The binder covers a stretch of a Bacteroidales phosphoesterase made of two exposed strands and their neighboring loops. This surface offers backbone groups for hydrogen bonding, alongside a mix of nonpolar and charged side chains.

Target sequence: MTRVALVSDTHGRIDDVFDKYLKECDLILHAGDYGDWSVIDKLSSFAPVKLVSGNIDSPFYRNEAPLVLRFNIEELSFLMMHIGGYPGKYSKNAKMELALQKPDVFVCGHSHILRIIYDNKLEMLTLNPGAMGFEGFHNVRSIICFDVDGKNISNMRTVTFPRNVL

Starting binder: MKRKIELENEKGNKVTLELEDDGFVSLSSESPDPDEPLVIKIPADDNPKRPKLTFNGEGDVKLNVDIDKVAESLKKQGFKIIKEEQ

Computed backbone of the complex, before any changes:
């Protein structure tokens, strides 16, 4: 069983309000717009991090944070990319990647909107954890936590805090 | 189109369901006790590949669900409708 924390859009600054949940996971996924590598250094102190680059991120780290990342957690296949959209409105690049090889789970960020949507047509779970960071127009900061056991996803939780807390 | 349903249980937990213009349902929740996480099953979906969702804290989650079926399931989970808008 793998305990996963999914975060995104930290935009170079995070605090410690999510630390309790990050300490309990085995793997952290970051869906891009990390903003500054110091954020990744901090997240890595809790668990291994798999990440992609977002639209604000420097190409200097593109080997560590590619634009598109495909991986497995146990028996489930994942596709992660920063600008992906959602069912009925996938981005151009997401449509291309999904046509090449459909994952069990599609993960994206960018919109700063927490979304958990099962695409019944593709038989694919889509996740957007919203924004963990402070920059943007979102009212709440959020992450998604879930457990993977073989082919099963369970115990999916959203964790939120008000963004206007300085 | 405005569809908004507000619900509350005996512990004072509040859930707001709102049908968005894009056809998704925005679900937000509030708990008066931050140490007691609000647990909400996604009740209108028996698909075994769709995980159960537990809310912890405040925020919006967008779901591809039927707003009326979710409201009925929340009533079975101990919630009462306190306000409706169309």
């Amino acid at each position: 069983m793998t305990r996963v924390a999914l975060v995104s859009d930290t935009h170079g600054r995070i605090d410690d309000v999510f630390d309790k949940y990050l300490k309990e996971c085995d793997l952290i996924l970051h869906a891009g717009d990390y903003g500054d590598w110091s954020v990744i250094d901090k997240l890595s102190s809790f668990a291994p991090v798999k990440l992609v680059s977002g639209n604000i991120d420097s190409p200097f780290y593109r080997n560590e944070a590619p634009l598109v990342l495909r991986f497995n957690i146990e028996e489930l296949s994942f596709l992660m990319m920063h600008i992906g959209g959602y069912p009925g409105k996938y981005s151009k690049n997401a449509k291309m990647e999904l046509a090449l090889q459909k994952p069990d789970v599609f993960v994206c960020g960018h919109s700063h909107i927490l979304r958990i949507i099962y695409d019944n047509k593709l038989e694919m779970l889509t996740l957007n954890p919203g924004a963990m960071g402070f920059e943007g127009f979102h009212n709440v900061r959020s992450i998604i936590c879930f457990d993977v056991d073989g082919k099963n996803i369970s115990n999916m939780r959203t964790v939120t805090f008000p963004r206007n807390v300085l | 189109m405005k569809r908004k349903i507000e619900l509350e249980n005996e512990k004072g937990n509040k859930v707001t369901l709102e049908l968005e213009d894009d056809g998704f349902v925005s679900l937000s929740s509030e708990s008066p006790d931050p140490d007691e996480p609000l647990v909400i099953k996604i009740p209108a979906d028996d698909n075994p590949k769709r995980p159960k969702l537990t809310f912890n804290g405040e925020g919006d989650v967008k779901l591809n669900v039927d707003i009326d079926k979710v409201a009925e399931s929340l009533k079975k989970q101990g919630f009462k409708i306190i306000k409706e808008e169309q």

All structures and binding effects here are computed, not measured. Initially, binder strand 5 pairs with the target backbone at M156, T158 and T160, while strand 6 pairs with target L114 and I116. Substitutions always belong to the binder, and each round is compared with the current lead, beginning with the starting design.

## Round 1

Does L53V improve predicted binding?

Result: No, it is roughly neutral, so the lead stays. In strand 5, leucine packs against target I116, M156 and R157. The shorter valine keeps I116 and M156, suggesting that these nonpolar partners matter more than R157.

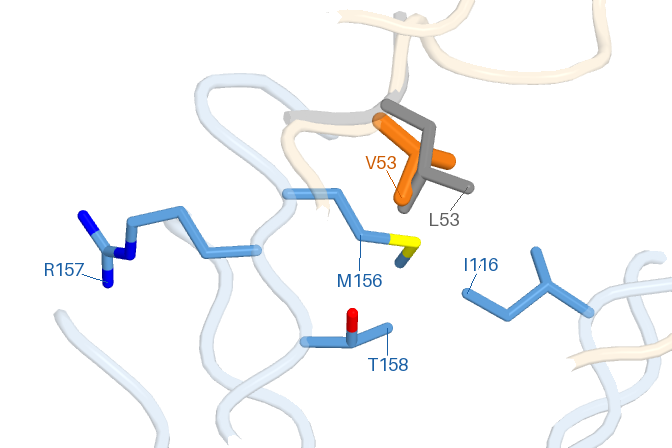
L53V near target I116, M156 and R157, with the old side chain gray, the new one orange and target residues blue. Each close-up shows one of several predicted models, with close polar atoms joined by dashes; the description keeps to bonds found in a majority of the models.

## Round 2

Is the K62P variant predicted to hold onto the target as well as the lead?

Result: No, it holds on less well, and no reliable pose emerges. Binder K62 lies against target I113 and R115 and makes backbone hydrogen bonds with L114 and I116. Proline lacks an amide hydrogen, so it probably interrupts that pairing.

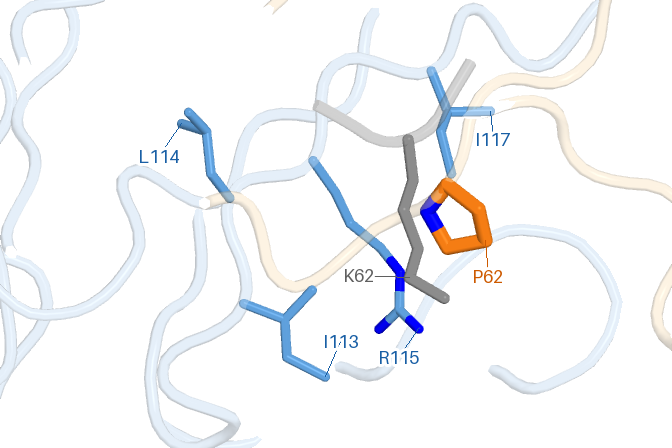
K62P overlaid on the earlier pose, near target I113, L114 and R115.

## Round 3

Should we expect R50E + N56L to leave binding intact, or change it?

Result: Predicted binding changes for the worse, and the binder's placement becomes uncertain. Loop residue R50 of the lead rests on target Y118, while its N56 pairs with the backbone of target T158 and T160. Either substitution could be responsible.

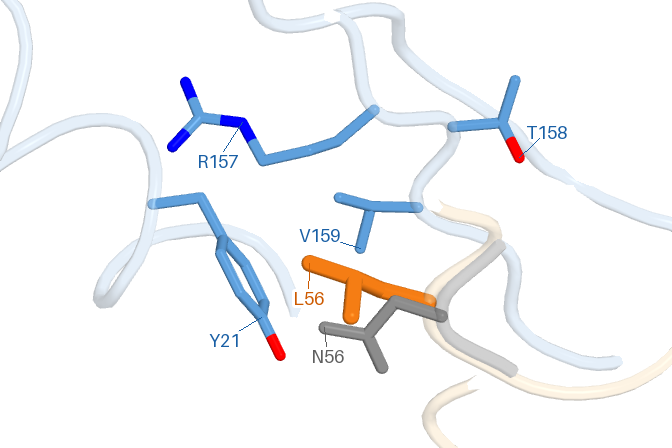
N56L near target R157, T158 and V159.

## Round 4

Is R50E alone likely to gain or lose affinity?

Result: It is predicted to lose affinity, again without a dependable pose. The charge reversal is thus costly by itself. Arginine can lie flat against a ring such as target Y118, and glutamate may be a poor replacement.

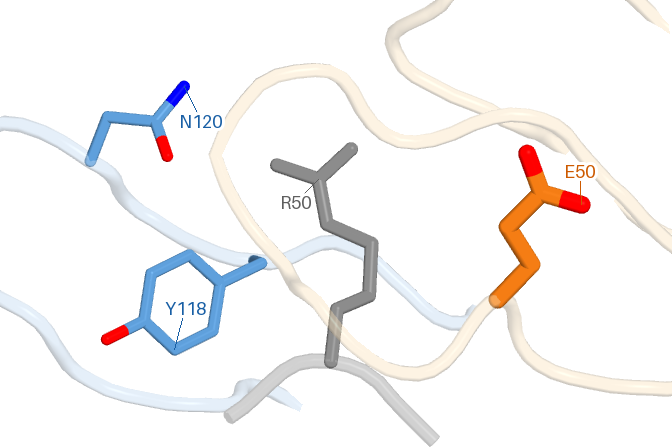
R50E overlaid on the earlier pose, near target Y118 and N120.

## Round 5

In the model, does R50K + F55P tighten or loosen the complex?

Result: It loosens the modelled complex, leaving no clear pose. Lysine preserves the charge beside target Y118. Binder F55 only grazes target T158, but it sits between strand 5's pairing residues, where proline could distort the backbone. The two effects cannot be separated.

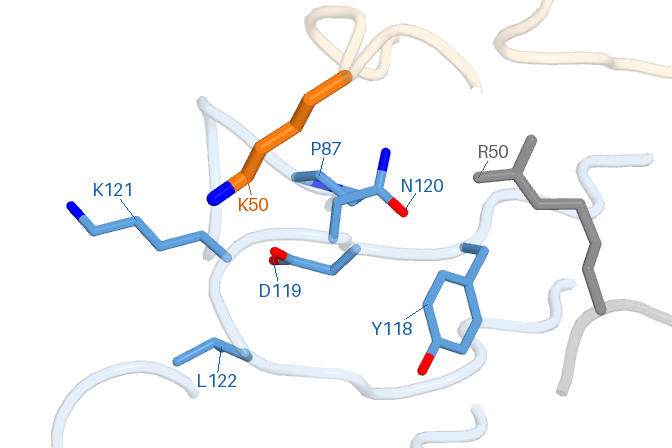
R50K overlaid on the earlier pose, near target Y118, D119 and N120.

## Round 6

Imagine the lead with only N56H + G57Q changed. How would its affinity compare?

Result: Predicted affinity is lower, and the pose is unresolved. Binder N56 pairs with target T158 and T160, and G57 brushes T160 from the following loop. Histidine may fit poorly, or the turn may need glycine's flexibility.

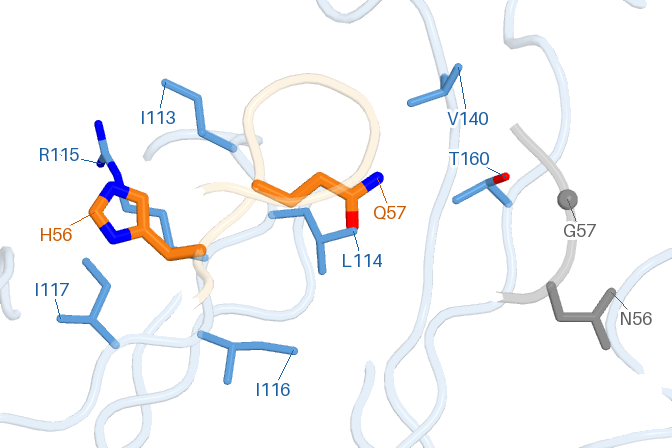
N56H + G57Q overlaid on the earlier pose, near target L114, V140 and T160.

## Round 7

Does D60P improve predicted binding?

Result: Yes, and it becomes the current lead. Both residues make only glancing contact with target L114 and V140, so contacts do not explain the gain. Removing a negative charge from this part of strand 6 may help.

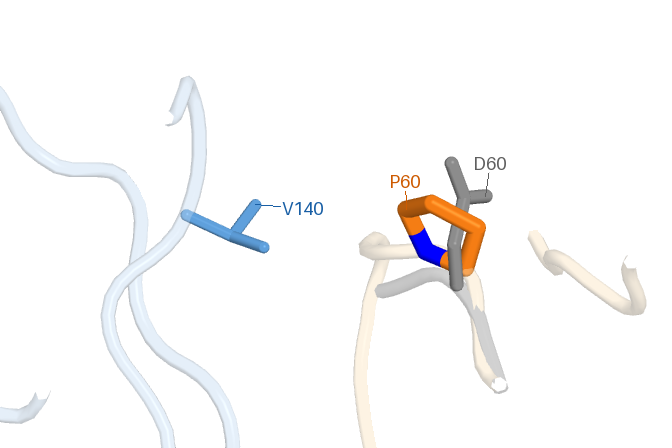
D60P near target V140.

## Round 8

Is the T16S + V61P variant expected to hold on as well as the lead?

Result: No, its predicted hold is far weaker, with no trustworthy pose. Binder T16 makes no lasting target contact, whereas V61 packs against target L114 and I116. Proline within strand 6 is the likelier cause, though it is not tested alone.

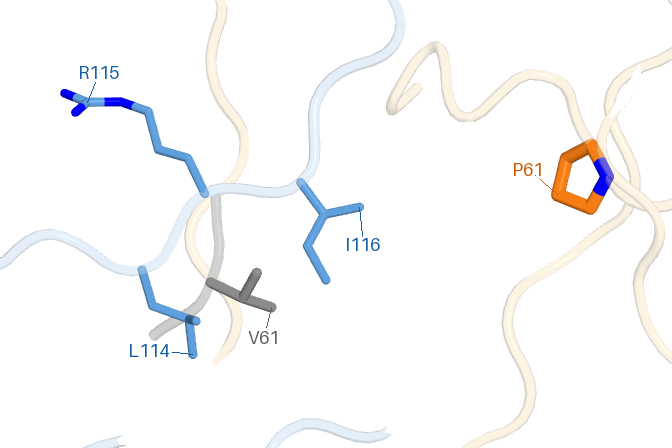
V61P overlaid on the earlier pose, near target L114, R115 and I116.

## Round 9

Should we expect F55L + P60K to preserve binding, or alter it?

Result: Predicted binding improves greatly, making this the current lead. Leucine settles against target T158, which phenylalanine only skimmed, while lysine just brushes target L114. Binder N56 adds hydrogen bonds to target T158 and T160, and binder N64 reaches target Y118.

Binder K49 loses its salt bridge to target E123, and binder P51 and V61 lose target L125 and I116, respectively. Better seating of strand 5 may outweigh these losses, but neither substitution can take sole credit.

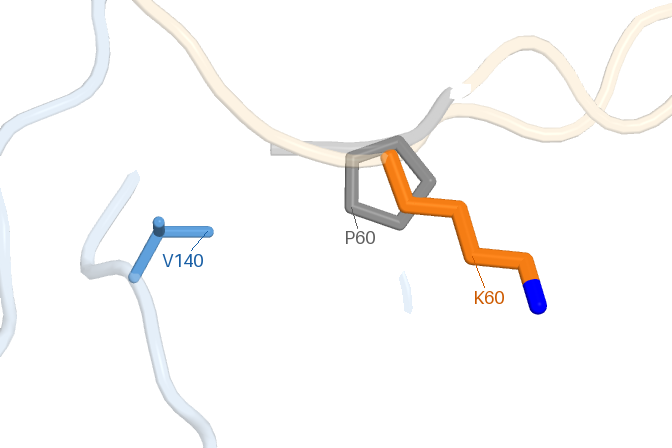
P60K near target V140.

## Round 10

Is R50W + G59S likely to gain or lose affinity?

Result: A large loss is predicted, with no settled pose. Binder R50 now only grazes target Y118, as binder G59 does target V140. Such light contacts explain little, though added bulk or lost flexibility could disturb the binder's shape.

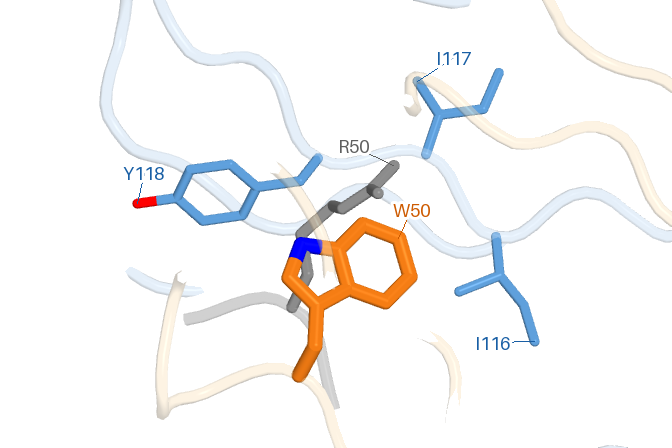
R50W near target I116, I117 and Y118.

## Round 11

Does V61W + L63M tighten or loosen the modelled complex?

Result: It loosens it greatly. Tryptophan keeps valine's contact with target L114 and also reaches T158 and T160, but methionine loses leucine's packing on target I116. The pose shifts, and binder K62 loses its backbone bond to target L114 and its contact with R115. The large ring may be prying the strands apart.

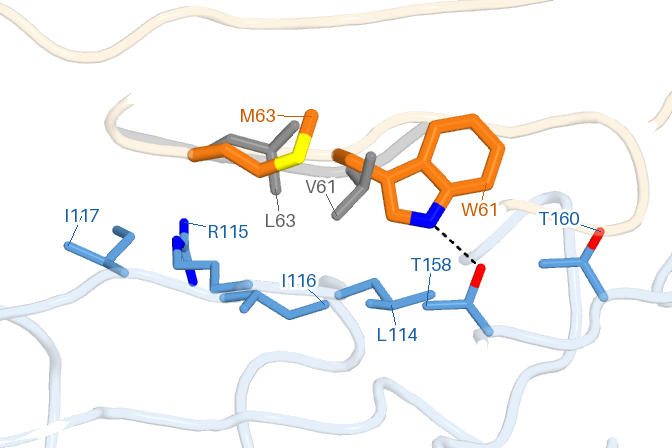
V61W + L63M near target L114, I116, T158 and T160.

## Round 12

Suppose the lead differs only by K2I + P32A. How would its affinity compare?

Result: Predicted affinity is higher, and this becomes the current lead. Neither position, in strand 1 and a loop respectively, touches the target consistently before or after. Contacts cannot explain the gain, which may come through the binder's own fold.

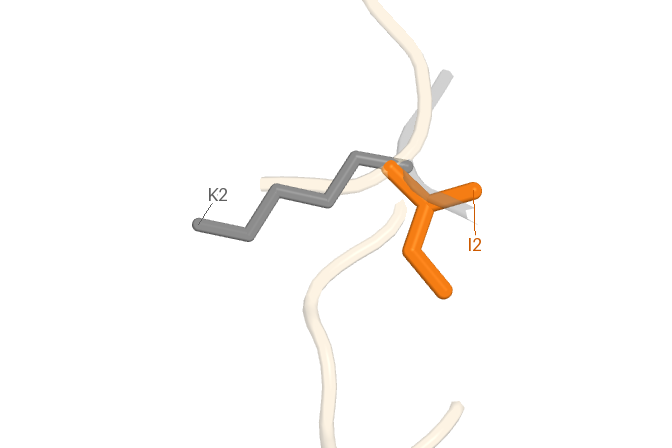
K2I, with no target residue close enough to be drawn.

## Round 13

Does K49I + E58Y improve predicted binding?

Result: No, it makes it far worse. Isoleucine keeps lysine's contact with target Y118 and adds L76 and I153. Tyrosine keeps glutamate's backbone hydrogen bond to target T160 and adds P162. Binder R50 also packs on target Y118 again. These extra loop contacts leave the decline unexplained.

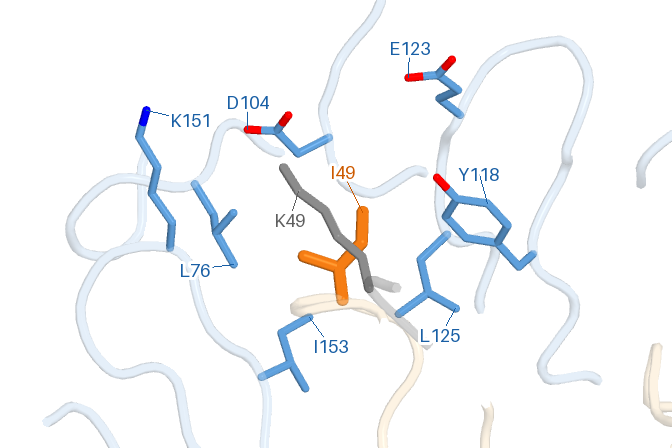
K49I near target L76, Y118 and I153.

## Round 14

Is the L53E + N56Y variant predicted to hold on as well as the lead?

Result: No, it holds on far less well, in a shifted pose. Position 53 trades target I116 and M156 for I117, and position 56 gives up its hydrogen bonds to target T158 and T160 to lie against I113 and L114. Binder F24 and T54 also lose contacts, while binder L38 now pairs with target T160. A charge in the nonpolar patch, a bulky ring, or both may dislodge strand 5.

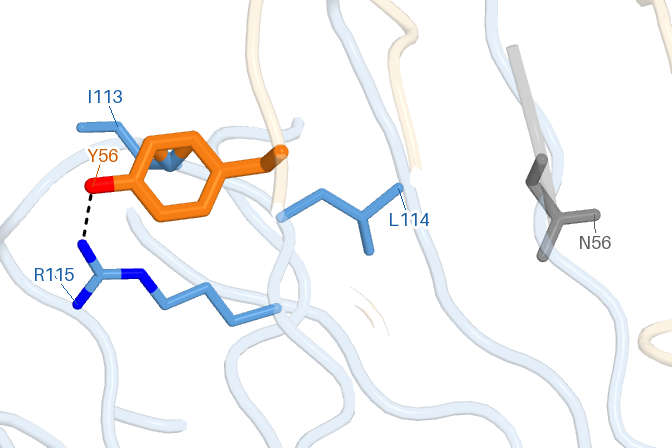
N56Y near target I113, L114 and R115, with the old binder overlaid on the new pose.

## Round 15

Should we expect K60E + L63E to leave binding intact, or change it?

Result: Predicted binding becomes much worse. Position 60 remains peripheral, but position 63 goes from packing on target I116 to skimming I116 and I117. Binder N56 also loses a hydrogen bond to target T158. Glutamate probably suits this nonpolar surface poorly, and the renewed negative charge at 60 may contribute.

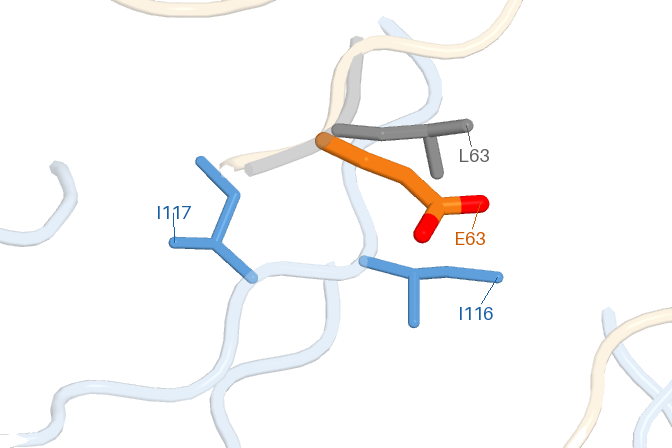
L63E near target I116 and I117.

## Round 16

Is R50K + P51K likely to gain or lose affinity?

Result: It is predicted to lose a great deal, and no firm pose remains. Binder R50 has no persistent target contact in this lead, but P51 packs against target M156. Lysine at 51 could sacrifice both that nonpolar fit and the loop's rigidity, although its effect is not isolated.

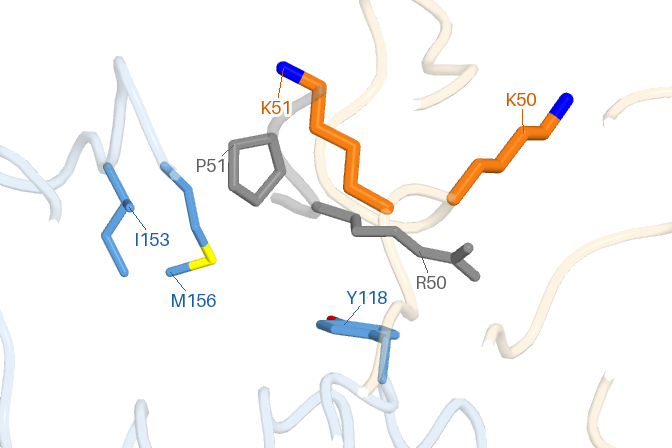
R50K + P51K overlaid on the earlier pose, near target Y118, I153 and M156.

## Round 17

In the model, does F24Y + K62I tighten or loosen the complex?

Result: It tightens the modelled complex and becomes the current lead. In strand 3, tyrosine retains phenylalanine's packing on target Y86 and I117, adds P87, and hydrogen-bonds to the P87 backbone, presumably through its hydroxyl. Isoleucine preserves the backbone bonds to target L114 and I116 and the packing on R115, while removing a positive charge beside that arginine. Either or both could help.

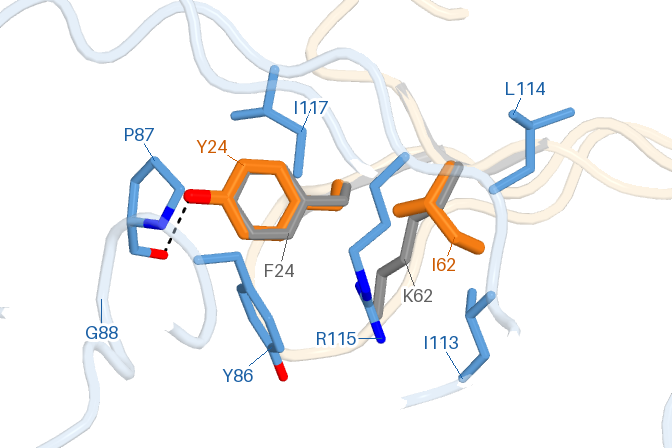
F24Y + K62I near target Y86, P87, R115 and I117.

## What this target wants

The best design overall comes from round 17 and carries K2I + F24Y + P32A + F55L + D60K + K62I. It is predicted to bind far better than the start, with a confidently modelled interface.

Final binder: MIRKIELENEKGNKVTLELEDDGYVSLSSESADPDEPLVIKIPADDNPKRPKLTLNGEGKVILNVDIDKVAESLKKQGFKIIKEEQ

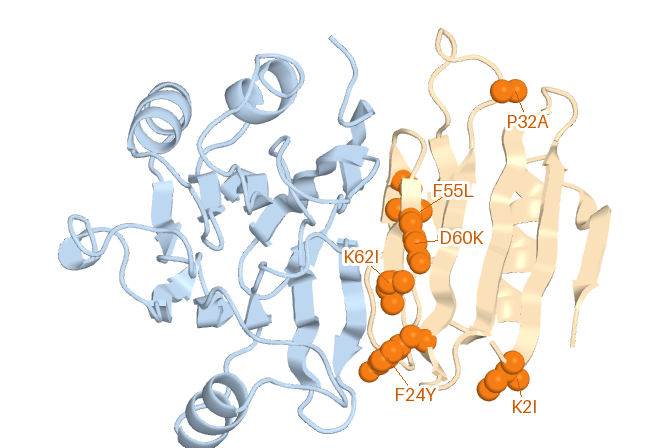
The final complex, with the target pale blue, the binder pale orange and side chains that differ from the start as orange spheres.

The predictions favor two intact strand pairings: binder T54 and N56 with target M156, T158 and T160, and binder I62 with target L114 and I116. Around them, they favor moderately sized nonpolar side chains at binder positions 51, 53, 55, 61 and 63, covering target L114, I116, M156 and T158. Position 53 accepts leucine or valine.

The best model also places tyrosine against target Y86 and P87, an uncharged residue beside target R115, and no acid at binder position 60, though much of this evidence comes from paired substitutions. Binder R50 and N56 are best retained, since every variant replacing them fares worse. The predictions argue against proline at binder positions 55, 61 and 62, bulky rings at 56 and 61, and acids facing target I116.